The nanobody covered a largely helical surface of the flagellar protein FliT from Jeotgalibaca, where hydrophobic side chains lay among charged ones beside a loop. All structures and outcomes described here were computed, and none was tested experimentally.

Target: MSNRLTVLEEMNHVLDSWDNQAESGADIIQQMKPLIEGLKGLPNDPYTVEEDQLLKDIYKKETRLVSVMEVAREEIAQELIGLNKNKTAAQHYVYSKQTPIFVNQEL

Starting binder: QVQLVESGGGLVQAGGSLRLSCAASGFPVRIFIMYWYRQAPGKEREWVAAIDGDDGSTEYADSVKGRFTISRDNAKNTVYLQMNSLKPEDTAVYYCYVFFFGEYWGQGTQVTVSA

Co-folded model of the target and the binder:
Amino acid sequence: MSNRLTVLEEMNHVLDSWDNQAESGADIIQQMKPLIEGLKGLPNDPYTVEEDQLLKDIYKKETRLVSVMEVAREEIAQELIGLNKNKTAAQHYVYSKQTPIFVNQEL
Amino acid sequence: QVQLVESGGGLVQAGGSLRLSCAASGFPVRIFIMYWYRQAPGKEREWVAAIDGDDGSTEYADSVKGRFTISRDNAKNTVYLQMNSLKPEDTAVYYCYVFFFGEYWGQGTQVTVSA
Repeated sequence: MSNRLTVLEEMNHVLDSWDNQAESGADIIQQMKPLIEGLKGLPNDPYTVEEDQLLKDIYKKETRLVSVMEVAREEIAQELIGLNKNKTAAQHYVYSKQTPIFVNQEL
Repeated sequence: QVQLVESGGGLVQAGGSLRLSCAASGFPVRIFIMYWYRQAPGKEREWVAAIDGDDGSTEYADSVKGRFTISRDNAKNTVYLQMNSLKPEDTAVYYCYVFFFGEYWGQGTQVTVSA
């Protein structure tokens, strides 16, 4: 769907604009929030191959951003973004069994 | 709209089998880690199994290893929990879970294992 593809492309561009410094990570997270809400509001059409690839790229970049912020600035970054956070209901599995996510993302 | 819908619960005698389904919409299951949790009466919700979205690797809680199998059908966007050699202590509401830019839980499906 072109509207969903546009939102995914914008999410990817926002993450690509990050200068890889923890100090700017909160601004990136704030820019991502309305895009995430927009994505969740779209119709449930099946994802295309192109959309799958964008989701994989976005997930990898978001996980890296959260990781960099967590190492440098623990409390603020964790509260603003929940994509792959250790305080979610999935936290036990992710942190105790982080192998599937870490191994597959090649940080 | 992200949605998870579980089905396949029911009453079964100890030693029996059930297969639970979690039909997902609004995201592709093939990319995200999909989880099964369960909650017995009076207890905290506990993790049961997970399947990795990328390489399909699986992990299980010790209490179900060797008896339960998580799997998925990417074409149907559905995750399964095959439960074999069921015991009364497996009695619980079973929940499907995903983290997709936020937490999403299904409504749950009751599994009751009688002695």

Residues are numbered sequentially along each chain, not by an antibody scheme. Each trial mutated the parent, the best design so far, and only improvements were carried forward.

## Trial 1: I31V and F101W

Following I31V in CDR1 and F101W in CDR3, the complex showed improved predicted binding, and both mutations were kept. Valine retained isoleucine's contacts with target D52, L55 and K56. Tryptophan, like phenylalanine, lay against target M11, I36, L55 and I58, but added a hydrogen bond to target E62. Its ring NH plausibly suited this hydrophobic patch with an acidic edge, although neither mutation was tested alone.

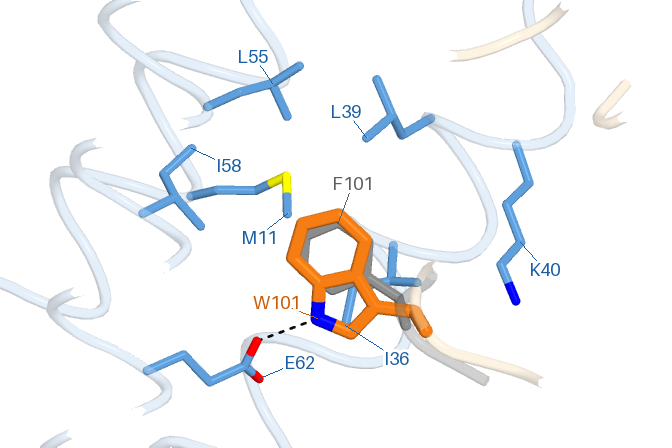
F101W (old side chain gray, new orange) with target residues in blue, including M11, I36, L55 and E62. In every panel, a dashed line is a polar contact in that particular model; a bond that most other predictions lack is treated as absent in the text.

## Trial 2: G102Q

What G102Q in CDR3 did was reduce predicted binding. Glycine had only grazed target K40, whereas glutamine hydrogen-bonded to it. However, the binder shifted and its W101 lost a backbone hydrogen bond to the same lysine, apparently a poor exchange.

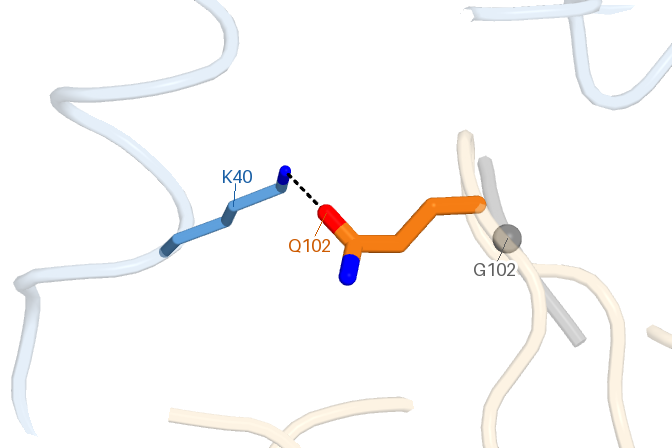
G102Q beside target K40.

## Trial 3: Y35F and F100Y

For Y35F in CDR1 with F100Y in CDR3, the computed consequence was a large loss of binding. Binder Y35 had brushed target T99 and P100, while binder F100 had rested against target K40. The variant could not be placed reliably, leaving unclear whether removing one hydroxyl or adding the other mattered more.

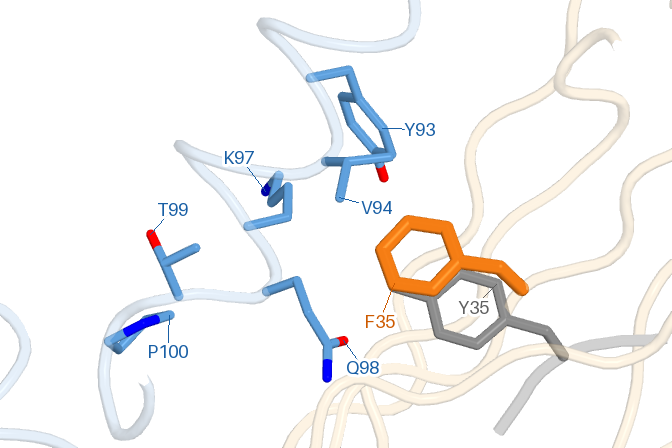
Y35F near target Y93, T99 and P100.

## Trial 4: E59N

With E59N in CDR2, the binder was predicted to hold the target about as tightly as before. Glutamate had made only glancing contact with target Q98, and asparagine found no steady partner, suggesting that this charge contributed little.

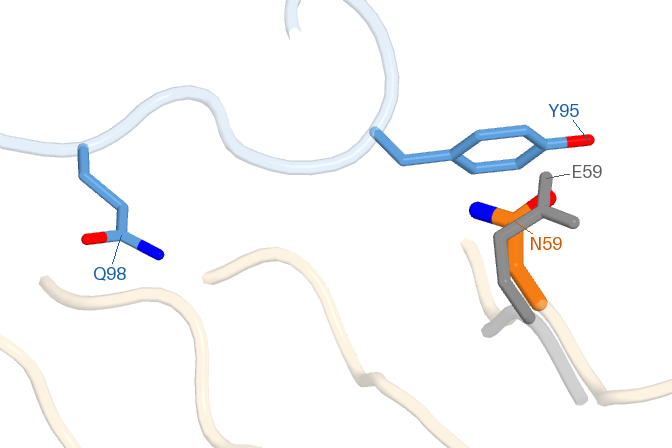
E59N near target Y95 and Q98.

## Trial 5: F99E

Following F99E in CDR3, modelled binding improved, and the variant became the parent. Phenylalanine had lain against target Y93, whereas glutamate met target I101 in a shifted pose. No new salt bridge or hydrogen bond appeared, so the contacts did not readily explain the gain.

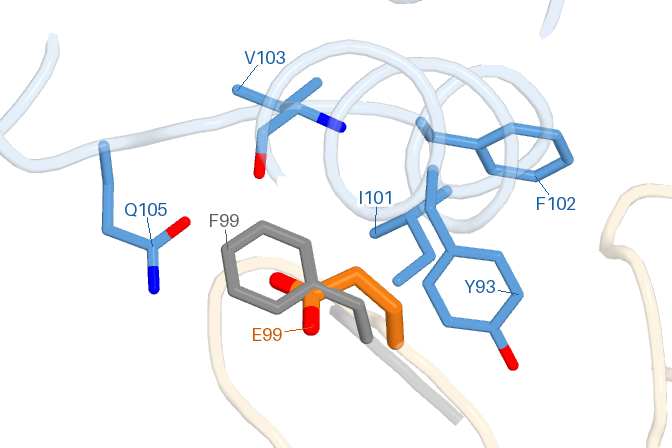
F99E with target Y93, I101 and F102.

## Trial 6: F100Y

The effect of F100Y alone was to reduce predicted binding. Phenylalanine had lightly touched target L39, K40 and Y47, while tyrosine settled against K40 as the binder moved. The added hydroxyl may have been too bulky or too polar for this CDR3 position.

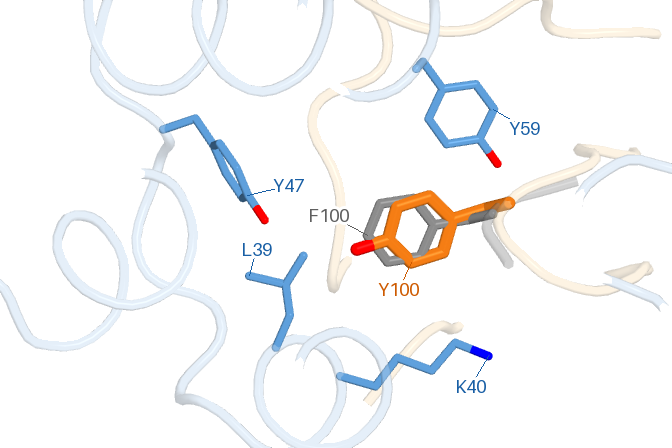
F100Y among target L39, K40, Y47 and Y59.

## Trial 7: P28I

For P28I in CDR1, the predicted result was a large loss of binding. Proline had nestled against target Y47, D52 and L55, and no dependable pose emerged with isoleucine. Proline's compact ring restricts the backbone and may have shaped the loop in a way that a branched hydrophobic residue could not.

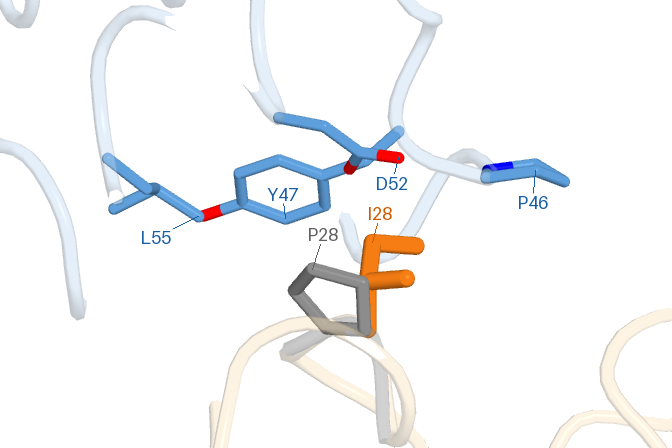
P28I laid onto the parent's pose, with target Y47, D52 and L55.

## Trial 8: E99D

Put simply, E99D left the binder's expected grip about the same. The shorter aspartate gave up contact with target I101, while binder F100 gained contact with target K40. The benefit of F99E may therefore have come from adding negative charge or removing the aromatic ring, rather than from touching I101.

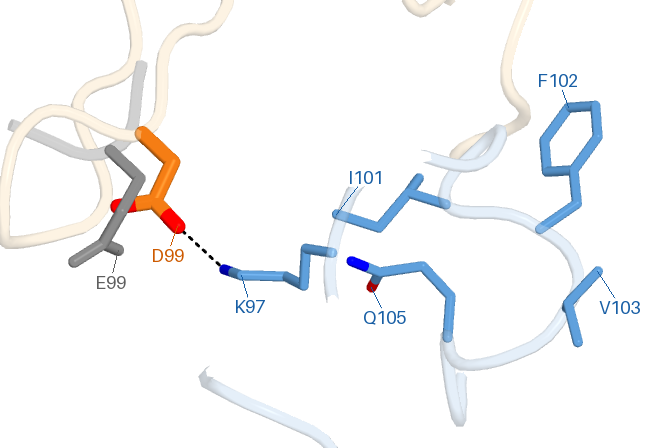
E99D near target K97, I101 and F102.

## Trial 9: F32N

Following F32N in CDR1, the complex showed stronger predicted binding, and the mutation was retained. Phenylalanine had leaned on target L55. Asparagine instead lay against target Y59 and hydrogen-bonded to it, while binder F100 took up contact with L55. A small amide seemingly suited the tyrosine and left the leucine accessible to CDR3.

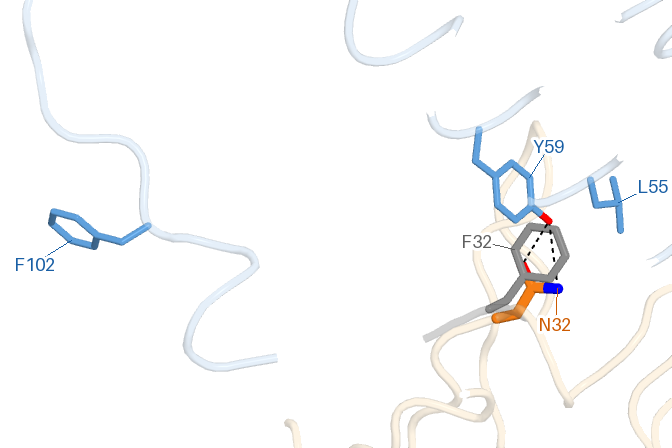
F32N with target L55, Y59 and F102.

## Trial 10: G26M and Y104R

What G26M in CDR1 and Y104R in CDR3 did together was sharply reduce predicted binding. Glycine had skimmed target N44 and Y47, and tyrosine had hydrogen-bonded to target K40. Methionine might have crowded the target loop, or arginine repelled the lysine, but the variant's placement was too uncertain to tell.

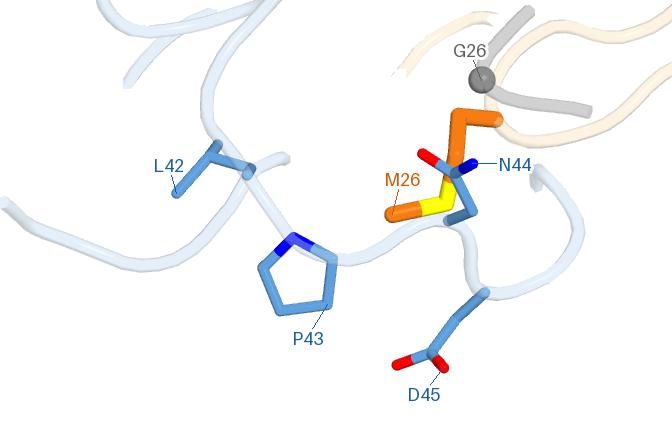
G26M laid onto the parent's pose, with target L42, P43, N44 and D45.

## Trial 11: Y35K and G56D

For Y35K in CDR1 with G56D in CDR2, the computed outcome was essentially no difference in binding. Neither position contacted the target consistently before or after mutation, which probably explained why two new charges were tolerated.

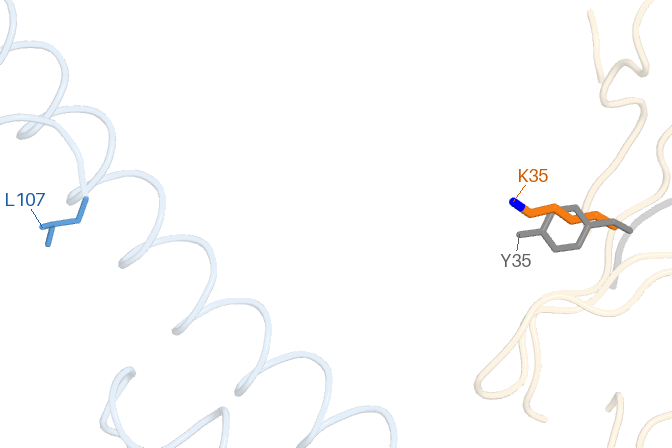
Y35K with target L107.

## Trial 12: G26R

With G26R, the binder was predicted to hold the target far less tightly. A long, charged side chain replaced the glycine bordering target N44 and Y47, and no reliable pose resulted. As with methionine, limited room or a need for glycine's backbone flexibility could have been responsible.

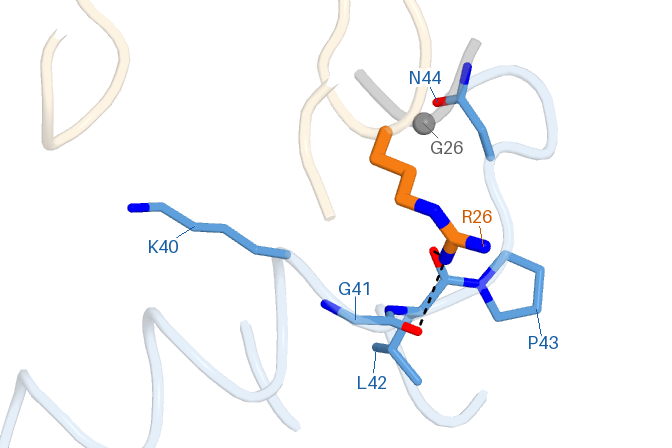
G26R near target K40, L42 and N44.

## Trial 13: Y104Q

Following Y104Q, modelled binding was severely impaired. Tyrosine's hydrogen bond to target K40 gave way to a marginal contact, and a new backbone hydrogen bond between binder Q1 and target L42 did not compensate. The rigid ring probably positioned its hydroxyl in a way that neither flexible glutamine nor arginine could imitate.

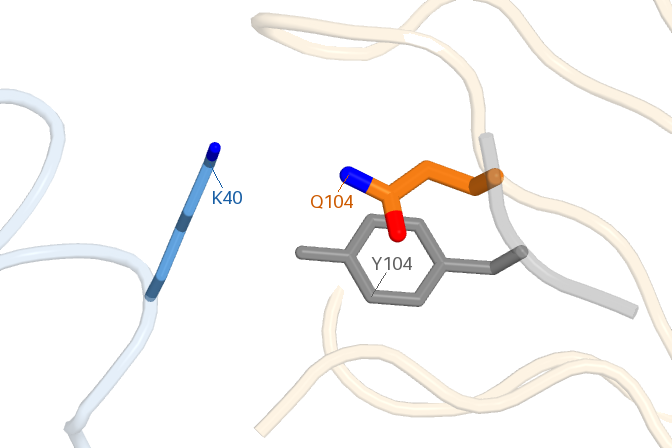
Y104Q beside target K40.

## Trial 14: R30S and W101F

The joint effect of R30S in CDR1 and W101F in CDR3 was to weaken predicted binding. Serine replaced arginine's salt bridge to target D52 with a hydrogen bond. Phenylalanine still covered the hydrophobic patch but lacked tryptophan's hydrogen bond to target E62. Either change could have accounted for the decline.

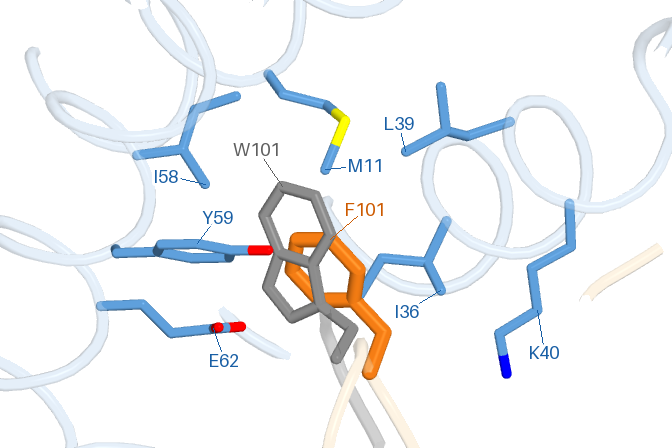
W101F among target M11, I36, I58 and E62.

## Trial 15: V31G and N32Y

For V31G with N32Y, both in CDR1, the predicted consequence was a large loss of binding. Valine had contacted target D52, L55 and K56, and asparagine had bonded to target Y59. The new pose was uncertain, but glycine presumably removed useful packing, while tyrosine may have been too large.

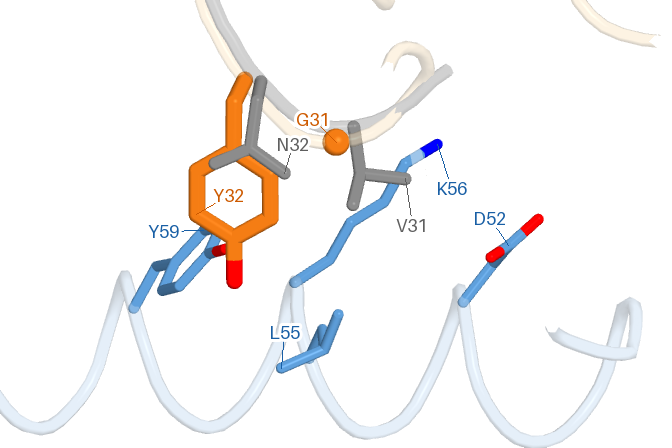
V31G and N32Y laid onto the parent's pose, with target D52, L55, K56 and Y59.

## Trial 16: F100W

Put simply, F100W made the binder's expected hold much weaker. Phenylalanine had sat against target L55, and the tryptophan variant could not be positioned with confidence. Together with F100Y, this suggested little room for anything larger than phenylalanine.

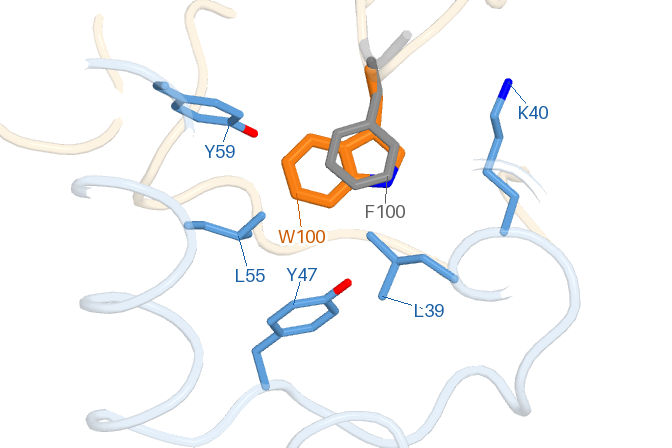
F100W laid onto the parent's pose, with target L39, K40, Y47, L55 and Y59.

## Trial 17: F27Y

Following F27Y in CDR1, the complex showed greatly impaired predicted binding. A faint contact with target Y47 disappeared, binder W101 lost contact with target Y59, and binder D54 reached target K56. These small changes did not explain so large a loss, though the hydroxyl might have disturbed the loop's internal packing.

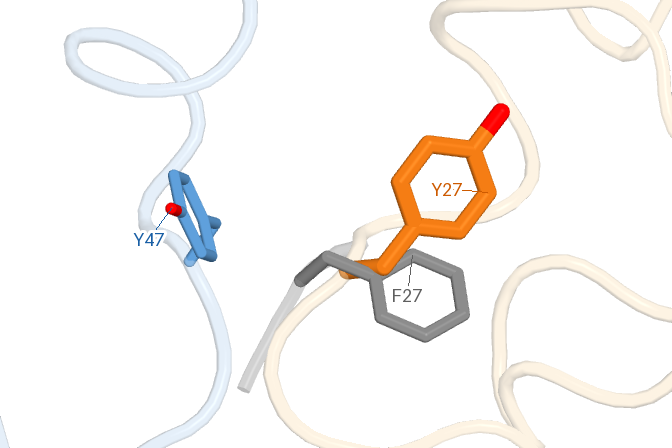
F27Y near target Y47.

## Trial 18: N32L and Y35F

What N32L and Y35F in CDR1 did was lower predicted binding. Leucine still touched target Y59 but, despite a size similar to asparagine's, could not supply the hydrogen bond. Binder position 35 had no steady contact in either form, making the lost bond the likelier, though unproven, cause.

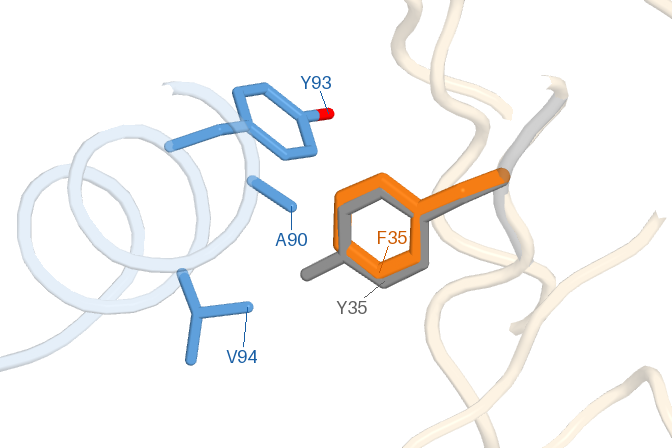
Y35F with the parent laid onto the new pose, near target A90, Y93 and V94.

## The best design and the target's preferences

The best design arose in trial 9 and carried I31V, F32N, F99E and F101W. Its predicted binding was far better than the starting binder's, and its interface was modelled with confidence.

Final binder: QVQLVESGGGLVQAGGSLRLSCAASGFPVRVNIMYWYRQAPGKEREWVAAIDGDDGSTEYADSVKGRFTISRDNAKNTVYLQMNSLKPEDTAVYYCYVEFWGEYWGQGTQVTVSA

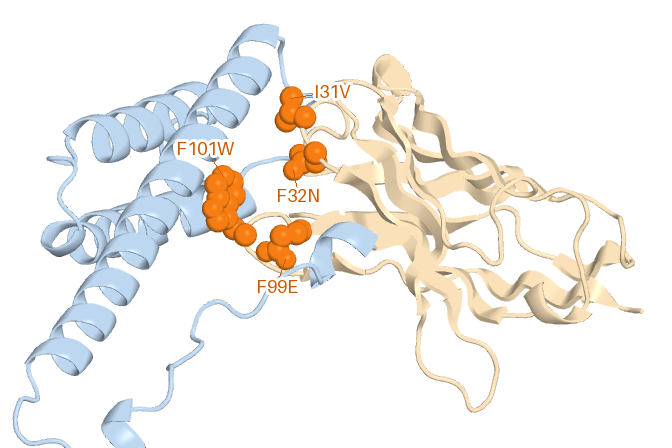
The final complex, with the target pale blue, the binder pale orange and the mutated side chains as orange spheres.

In CDR3, the predictions favored tryptophan at 101, covering target M11, I36, L55, I58 and Y59 while hydrogen-bonding to target E62 and, through the backbone, K40. Nearby, they favored phenylalanine at binder position 100 against target L55, tyrosine at 104 bonded to target K40, and an acidic residue at 99.

In CDR1, they favored proline at 28 against target Y47 and L55, an aliphatic side chain at 31, and a small amide at 32 for target Y59. A salt bridge from binder R30 to target D52 probably helped, although it was not tested separately.

The predictions argued against replacing binder G26 or G102 with long side chains, enlarging F27 or F100, or giving up P28 or Y104. Binder positions 35, 56 and 59, which lacked steady target contacts, appeared more tolerant of change.